Researcher: Which surface does the binder cover? The target is a GntR-family transcriptional regulator from Bacillota, Tn916-like CTn1-Orf5, possibly just one domain.

Target sequence: MELYLNDVYPYAQQISNYIEREIFQQKLKTGQKLFSITNLANELNVSKHTIQLAYKILRSKGLIVKKGNEFFVTEDNCCIITKMKEETDLQIFKCLHELAEMGYSKEQVKTLILRKLETLKFPQ

Starting 75-residue minibinder: RRRRRLRFRSDEELEEYLADLALEMGKNARYYFEKLKFYAKLGPEAFEEAKRIVREEAGEEFLEALLEILEAAAQ

The two are predicted to dock like this:
């Protein structure tokens, strides 16, 4: 696991975001078993409560399911696609509205985004 | 009946409350909460429109729960 936690925002959020993105990228496949709460807490050197909350966040999005005391990536591919679309929409919404609050017009935002895309390097 | 005022002592407590609501009601609470929070900043007309959309898409009970959370988070 290549996750480096920072102290700027909650650890549970950082952990849930990392796992969510691995699900969206299919690095964690549908039906795949996740680390137990205890094992992940030890791996990341955080409390069990932190992992419990991270897994609750993922469950609340329908991205993982609890079967007994074990956790698995959902087998519902439609749910994964829907949650990815919702997260994408929210990220775009926040970005565009923050820029609008700075005073940029729609045309200025379009130009800024296109210019950034010309130079931004995507991983993969 | 005595009612406890909802309030959050941390971002983690707020996040857990939103996750619990989403699990209870089967709706993406975080998604709608963030949109409501943003439109509230734009002014009363934008906020009323955002509330109408949430009500139409997710129902009155869900909207009422989100508004309670939004009020508590603003304190």
């Amino acid at each position: 696991m290549e996750l480096y936690l920072n102290d700027v925002y909650p650890y549970a959020q950082q952990i849930s975001n990392y796992i969510e993105r691995e699900i969206f990228q299919q690095k964690l496949k549908t039906g795949q078993k996740l680390f137990s709460i205890t094992n992940l807490a030890n791996e990341l050197n955080v409390s069990k409560h932190t992992i419990q909350l991270a897994y609750k966040i993922l469950r609340s999005k329908g991205l993982i399911v609890k079967k007994g005391n074990e956790f698995f990536v959902t087998e519902d591919n439609c749910c994964i696609i829907t949650k990815m679309k919702e997260e994408t929409d929210l990220q775009i919404f926040k970005c565009l509205h923050e820029l609008a609050e700075m005073g940029y017009s729609k045309e200025q935002v379009k130009t800024l985004i296109l210019r950034k895309l010309e130079t931004l390097k995507f991983p993969q | 009946r005595r009612r406890r005022r909802l309030r959050f002592r941390s971002d983690e407590e707020l996040e857990e409350y939103l996750a619990d609501l989403a699990l209870e009601m089967g709706k993406n609470a975080r998604y709608y909460f963030e949109k409501l929070k943003f439109y509230a900043k734009l002014g009363p007309e934008a906020f009323e429109e955002a509330k109408r959309i949430v009500r139409e898409e997710a129902g009155e009970e869900f909207l009422e729960a989100l508004l309670e959370i939004l009020e508590a988070a603003a304190q």

Modeller: A mostly helical one. Binder helix 1 lies along target L53, K56, I57 and S60, and helix 2 along E86, D89, L90, F93 and K94. All structures and binding effects here are computed from modelled interfaces, not measured.

Researcher: The first step swaps binder N28, a loop residue hydrogen-bonded to target E86. How does N28S alter recognition?

Modeller: Predicted recognition improves greatly, so this becomes the incumbent, the design that further swaps build on. S28 hydrogen-bonds to both K83 and E86, probably because its small hydroxyl can accept and donate in a tight space. Binder R30 gains a salt bridge with E87 but nears the like-charged K61, while E34 loses its bridge to K94 and K35 its packing on F93.

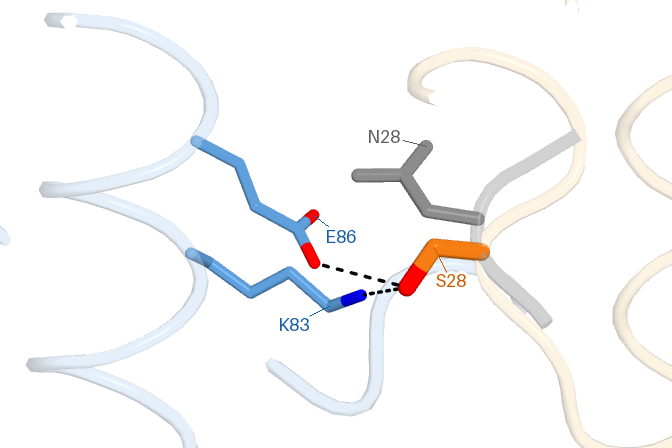
N28S beside target K83 and E86, with the old side chain gray, the new one orange and target residues blue. The close-ups each come from a single predicted structure, whose polar contacts are dashed; some don't hold up in repeat predictions, and the text doesn't count them.

Researcher: Binder K27 has no steady contact, and R30 sits by target K61 and E87. Is the K27S, R30F variant a weaker or stronger partner?

Modeller: Stronger, by prediction, and both swaps stay. S27 packs against K61 and hydrogen-bonds to K83, while F30 rests on I57 and K61. Removing positive charge near those lysines and covering I57 could both help, though their shares can't be separated.

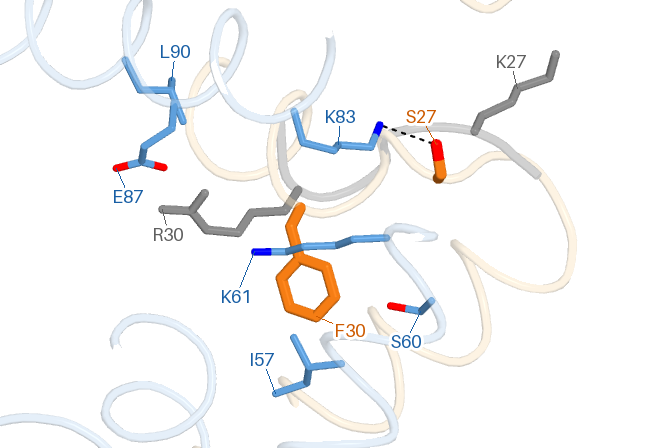
R30F and K27S with target I57, S60, K61, K83, E87 and L90.

Researcher: Binder L21, in helix 1, makes no lasting target contact. What's the effect of L21Y?

Modeller: Negative, in the prediction, so leucine stays. Y21 doesn't engage the target either, and binder E16 stops packing on K56. Any cause is presumably indirect; the contacts don't settle it.

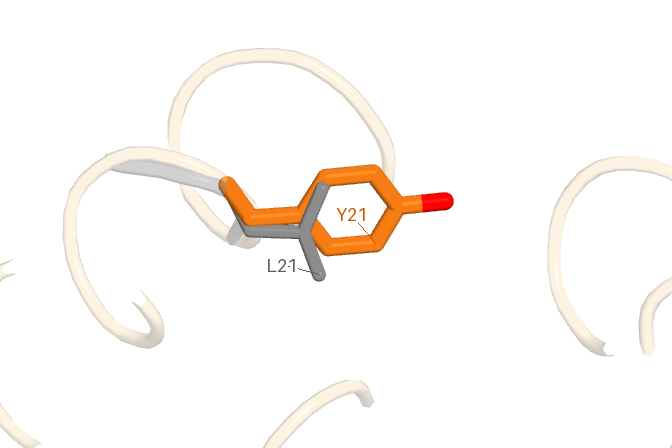
L21Y, with no target residue close enough to be drawn.

Researcher: Binder L23 lies against target R59 and S60. Would L23E leave binding unaffected?

Modeller: Yes, predicted binding is essentially unaffected, and the incumbent stands. E23 touches S60 but forms no salt bridge with R59, and binder A19 loses I57. This spot seems to tolerate an acid without rewarding it.

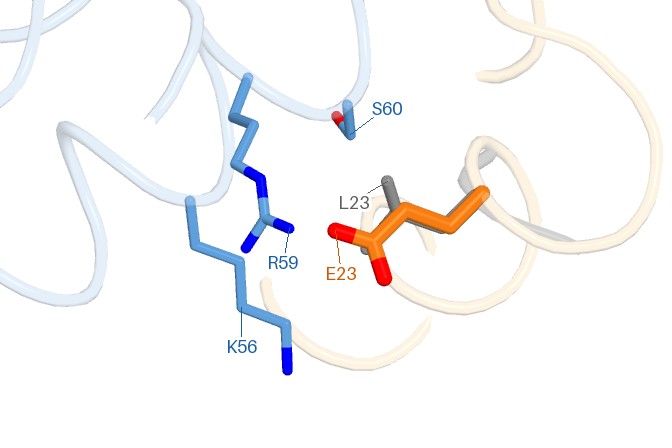
L23E near target K56, R59 and S60.

Researcher: In helix 2, binder L42 packs on target F93 and H97. Would L42Q bind less well than the incumbent?

Modeller: No, it is expected to bind about as well, and isn't adopted. Q42 keeps that packing and hydrogen-bonds to H97, while binder K35 loses its bridge to D89. The gain and loss may cancel.

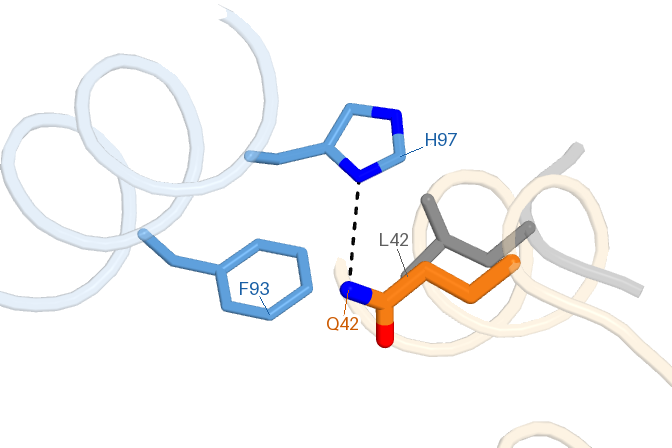
L42Q beside target F93 and H97.

Researcher: Binder D20 forms a salt bridge with target K56. Does D20W improve binding?

Modeller: No, predicted binding is worse, so aspartate remains. W20 finds no steady contact. The likely cost is a charge pair given up for a large ring with nothing to rest on.

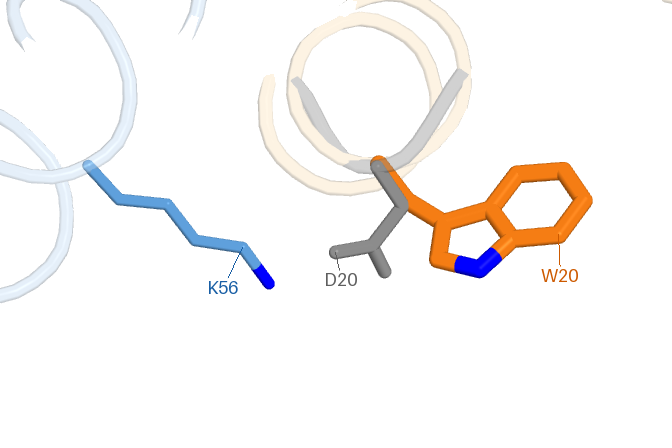
D20W near target K56.

Researcher: Binder E12 touches target L53, Y39 touches F93, and L42 touches F93 and H97. How do E12D, Y39R and L42I together alter recognition?

Modeller: Modelled recognition improves, and all three enter the incumbent. Each new residue keeps its predecessor's partners, so the contacts don't explain the gain. A subtly better fit is possible, but no single swap can take credit.

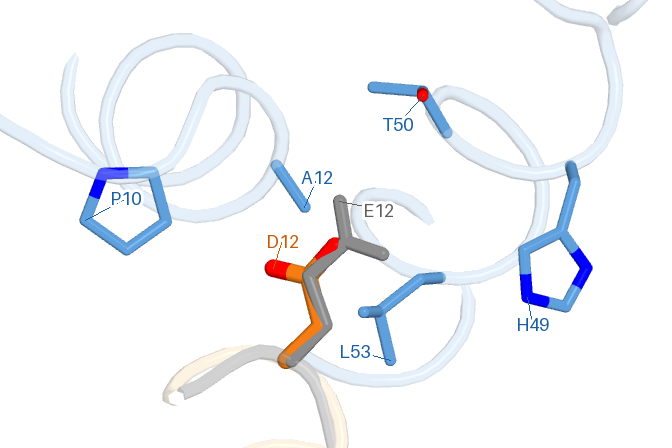
E12D with target P10, A12, H49, T50 and L53.

Researcher: Binder A19 packs on target K56 and I57, and R39 on F93. Y31 lies across E86, D89 and L90, hydrogen-bonding to D89. Is A19G, Y31K, R39D a weaker or stronger partner?

Modeller: Far weaker, the prediction suggests, and it is discarded. The binder has no reliably placed pose, so new contacts can't be read. Glycine may loosen helix 1, and the other swaps may strip packing from helix 2, but this step can't apportion blame.

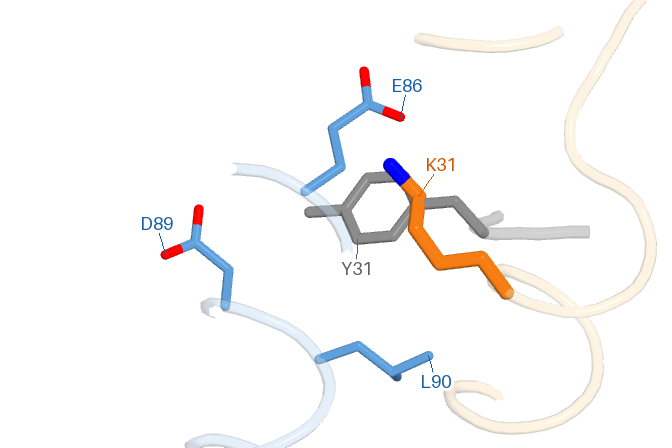
Y31K with target E86, D89 and L90.

Researcher: Binder S27 meets target K61 and K83, and F30 meets I57 and K61. What's the effect of S27H with F30M?

Modeller: Strongly negative for predicted binding, so neither stays. H27 and M30 both lack steady contacts. Binder D11 and A19 lose P10 and I57, although E15 picks up Q13. Histidine may be too bulky for the loop, or methionine too flexible to replace the ring.

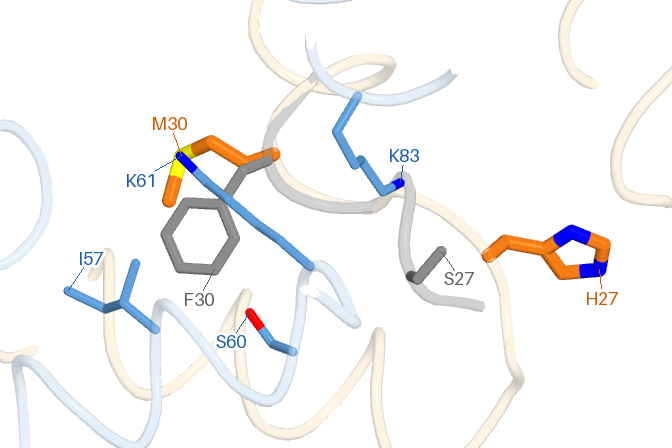
F30M and S27H with target I57, S60, K61 and K83.

Researcher: Binder A19 touches target K56 and I57, while F38 spans F93, K94 and H97. Would A19G with F38M leave binding unaffected?

Modeller: No, computed binding drops sharply, and the incumbent holds. G19 trades its packing for a backbone hydrogen bond to S60, and M38 no longer reaches H97. Losing either the methyl or the flat aromatic face could be responsible.

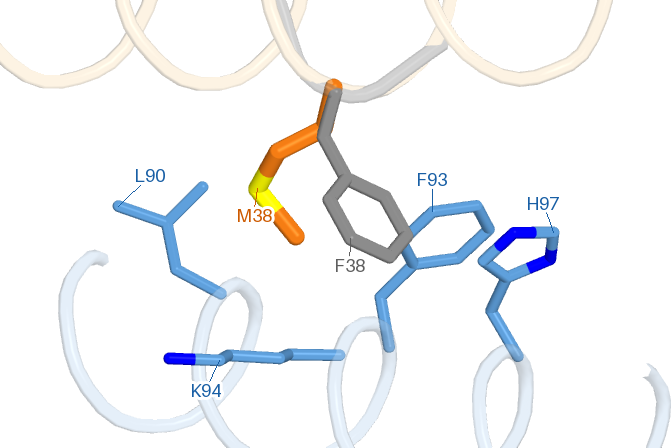
F38M with target L90, F93, K94 and H97.

Researcher: Binder E16 packs on target L53 and K56 and forms a salt bridge with K56. Would E16L bind less well than the incumbent?

Modeller: Yes, less well in the model, so glutamate stays. L16 retains the packing but cannot pair with the lysine's charge, and binder A19 loses I57. As at position 20, an acid seems to suit K56.

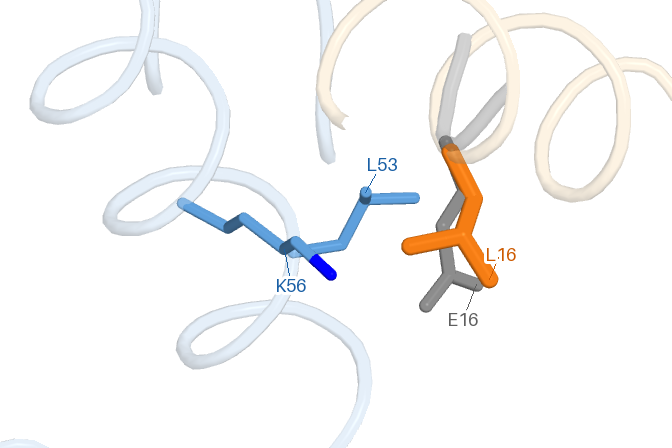
E16L beside target L53 and K56.

Researcher: Binder E15 rests on target I57, and A22 on S60. Does E15F with A22L improve binding?

Modeller: No, predicted binding is much worse, and the pair is dropped. No dependable pose emerges. Both swaps add bulk to helix 1's contact face, so crowding is plausible, though either could cause it.

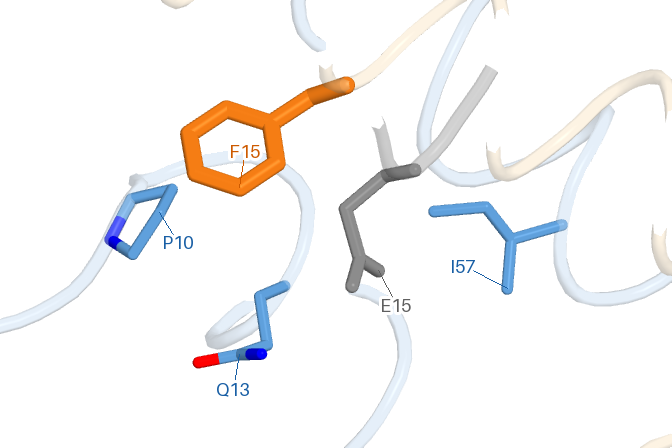
E15F, with the variant laid onto the earlier design's pose, near target P10, Q13 and I57.

Researcher: On that helix, E15 touches target I57, E16 touches L53 and bridges to K56, and A19 touches K56 and I57. How do E15M, E16R and A19T alter recognition?

Modeller: Predicted recognition worsens greatly, and none is kept. M15 only grazes Q13 and I57, R16 keeps just L53, and T19 retains alanine's partners. Binder L23 and K35 also lose R59 and D89. Reversing the charge beside K56 is a reasonable suspect, given E16L, but isn't isolated here.

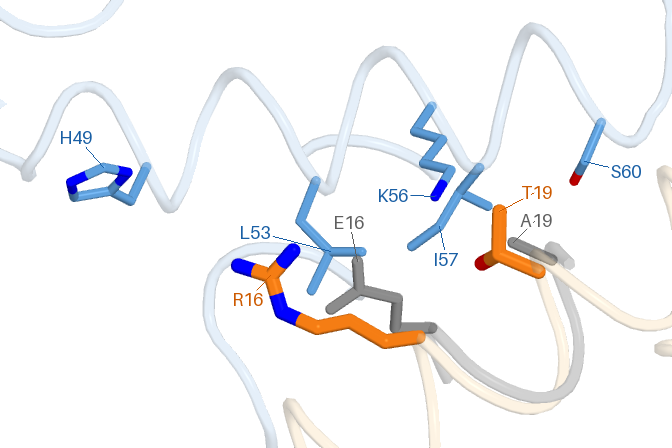
A19T and E16R with target H49, L53, K56, I57 and S60.

Researcher: Binder Y31 covers target E86, D89 and L90, with its hydrogen bond to D89. Is Y31K alone a weaker or stronger partner?

Modeller: Much weaker, as modelled, so tyrosine stays. K31 forms a salt bridge with E86 but abandons D89 and L90. Binder K35 loses D89 and I42 loses F93, while L23 gains K56. A charge pair apparently can't replace the ring and hydroxyl. This swap could be enough to account for the earlier triple's poor showing.

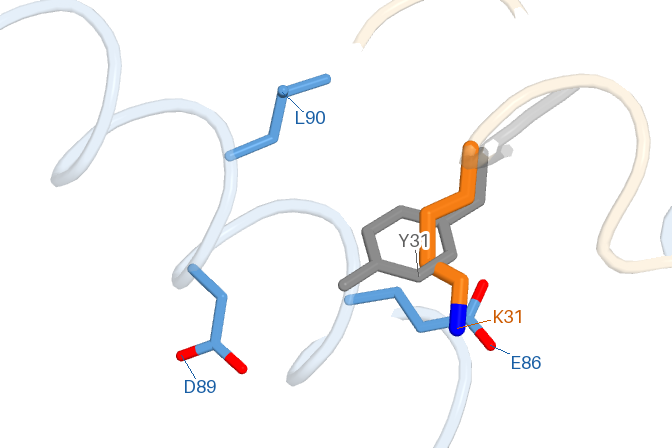
Y31K beside target E86, D89 and L90.

Researcher: Back to binder E15, against target I57. What's the effect of E15L?

Modeller: Positive, by prediction, and it joins the incumbent. L15 packs on P10 as well as I57, nonpolar neighbours that probably suit leucine better than a carboxylate. Phenylalanine and methionine appeared here only alongside other swaps, so their own merits remain unclear.

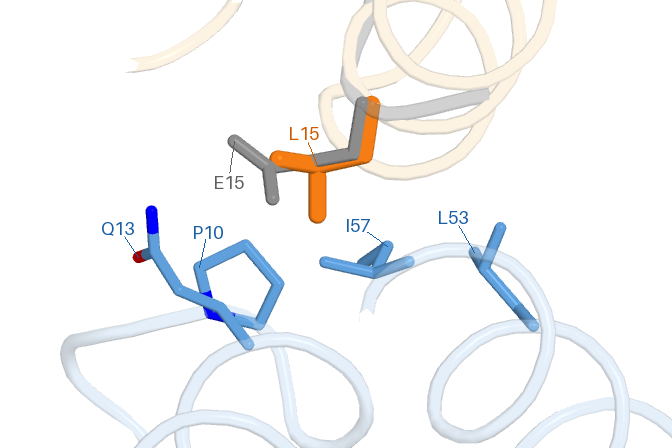
E15L with target P10, Q13, L53 and I57.

Researcher: Binder A22 touches target S60, F30 touches I57 and K61, and F38 touches F93, K94 and H97. Would A22E, F30R and F38N leave binding unaffected?

Modeller: No, expected binding falls steeply, and all are rejected. E22 gains a salt bridge with K83, but R30 puts positive charge near K61 and N38 keeps only F93. Binder S27 loses its K61 packing and K83 hydrogen bond, and E34 its K94 bridge. Removing both rings probably costs more than the new bridge supplies.

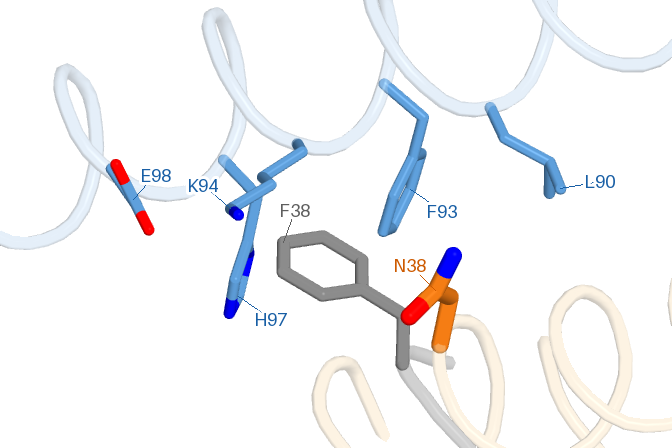
F38N with target L90, F93, K94, H97 and E98.

Researcher: Binder E34 packs on target L90 and, in the incumbent, bridges to K94. Would E34L bind less well?

Modeller: Yes, far less well in the prediction, so glutamate remains. The pose becomes too uncertain to read. The missing charge may matter, but that bridge also vanished with N28S, which helped, so its loss alone is an incomplete explanation.

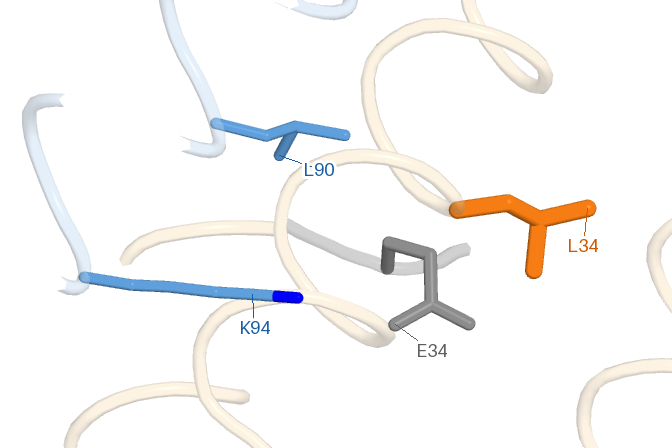
E34L, with the variant laid onto the earlier design's pose, near target L90 and K94.

Researcher: Binder L23 contacts target R59 and S60, and I42 contacts F93 and H97. Does L23R with I42Q improve binding?

Modeller: No, computed binding worsens, and the incumbent stands. R23 keeps S60 but sits near the like-charged R59, while Q42 touches only H97. Glutamine was neutral here before, which hints at repulsion from R59, though that was in an earlier design.

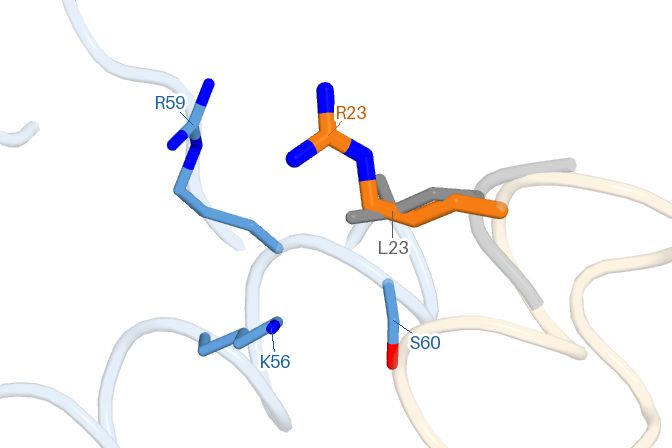
L23R near target K56, R59 and S60.

Researcher: Binder D11 touches target P10, D20 bridges to K56, and R39 touches F93. How do D11M, D20V and R39K alter recognition?

Modeller: Predicted recognition worsens greatly, so none stays. The new residues all lack steady target contacts. Losing the acid at 20 fits the D20W result, but the other swaps may contribute.

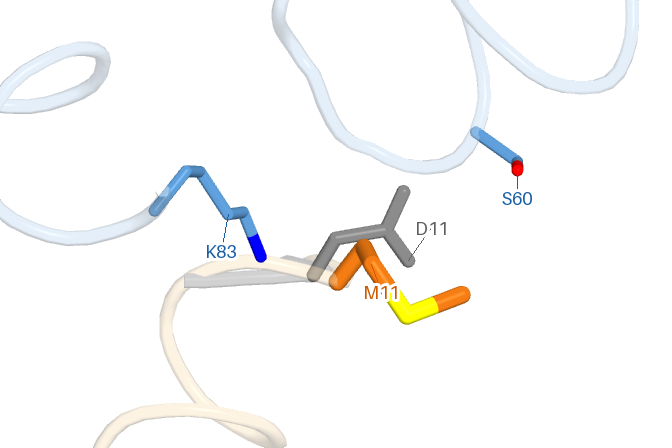
D11M, with the old binder laid onto the new pose, and target S60 and K83.

Researcher: Which design comes out best overall?

Modeller: The one carrying E12D, E15L, K27S, N28S, R30F, Y39R and L42I. It is predicted to bind far better than the start, with a confidently modelled interface.

Its sequence: RRRRRLRFRSDDELLEYLADLALEMGSSAFYYFEKLKFRAKIGPEAFEEAKRIVREEAGEEFLEALLEILEAAAQ

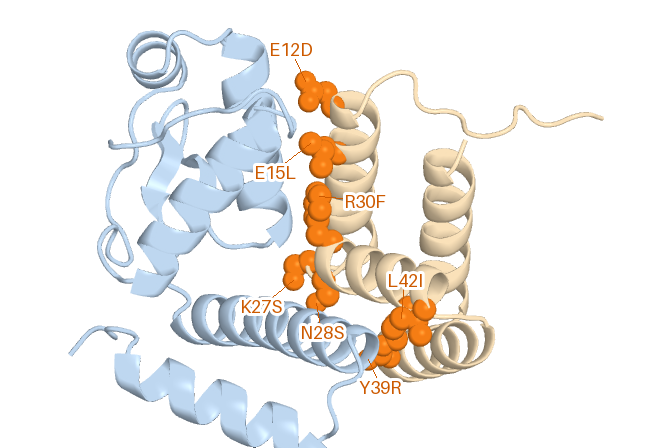
The whole final complex, with the target pale blue, the binder pale orange and side chains that differ from the start as orange spheres.

Researcher: What does this target want from a binder?

Modeller: On helix 1, the predictions favor leucine at 15 against target P10 and I57, and acids at 16 and 20 facing K56. In the loop, they favor serine at 28 for K83 and E86. On helix 2, they favor tyrosine at 31 across E86, D89 and L90, and glutamate at 34 by L90 and K94.

Evidence from combined swaps also supports alanines at 19 and 22, serine at 27 by K61 and K83, phenylalanine at 30 on I57 and K61, and phenylalanine at 38 on F93, K94 and H97. Positions 23 and 42 look more tolerant.

The predictions argue against removing those acids, trading the rings for charged or flexible side chains, and putting tyrosine at 21. More tentatively, they discourage crowding helix 1's contact face or placing positive charge beside target K56, R59 or K61.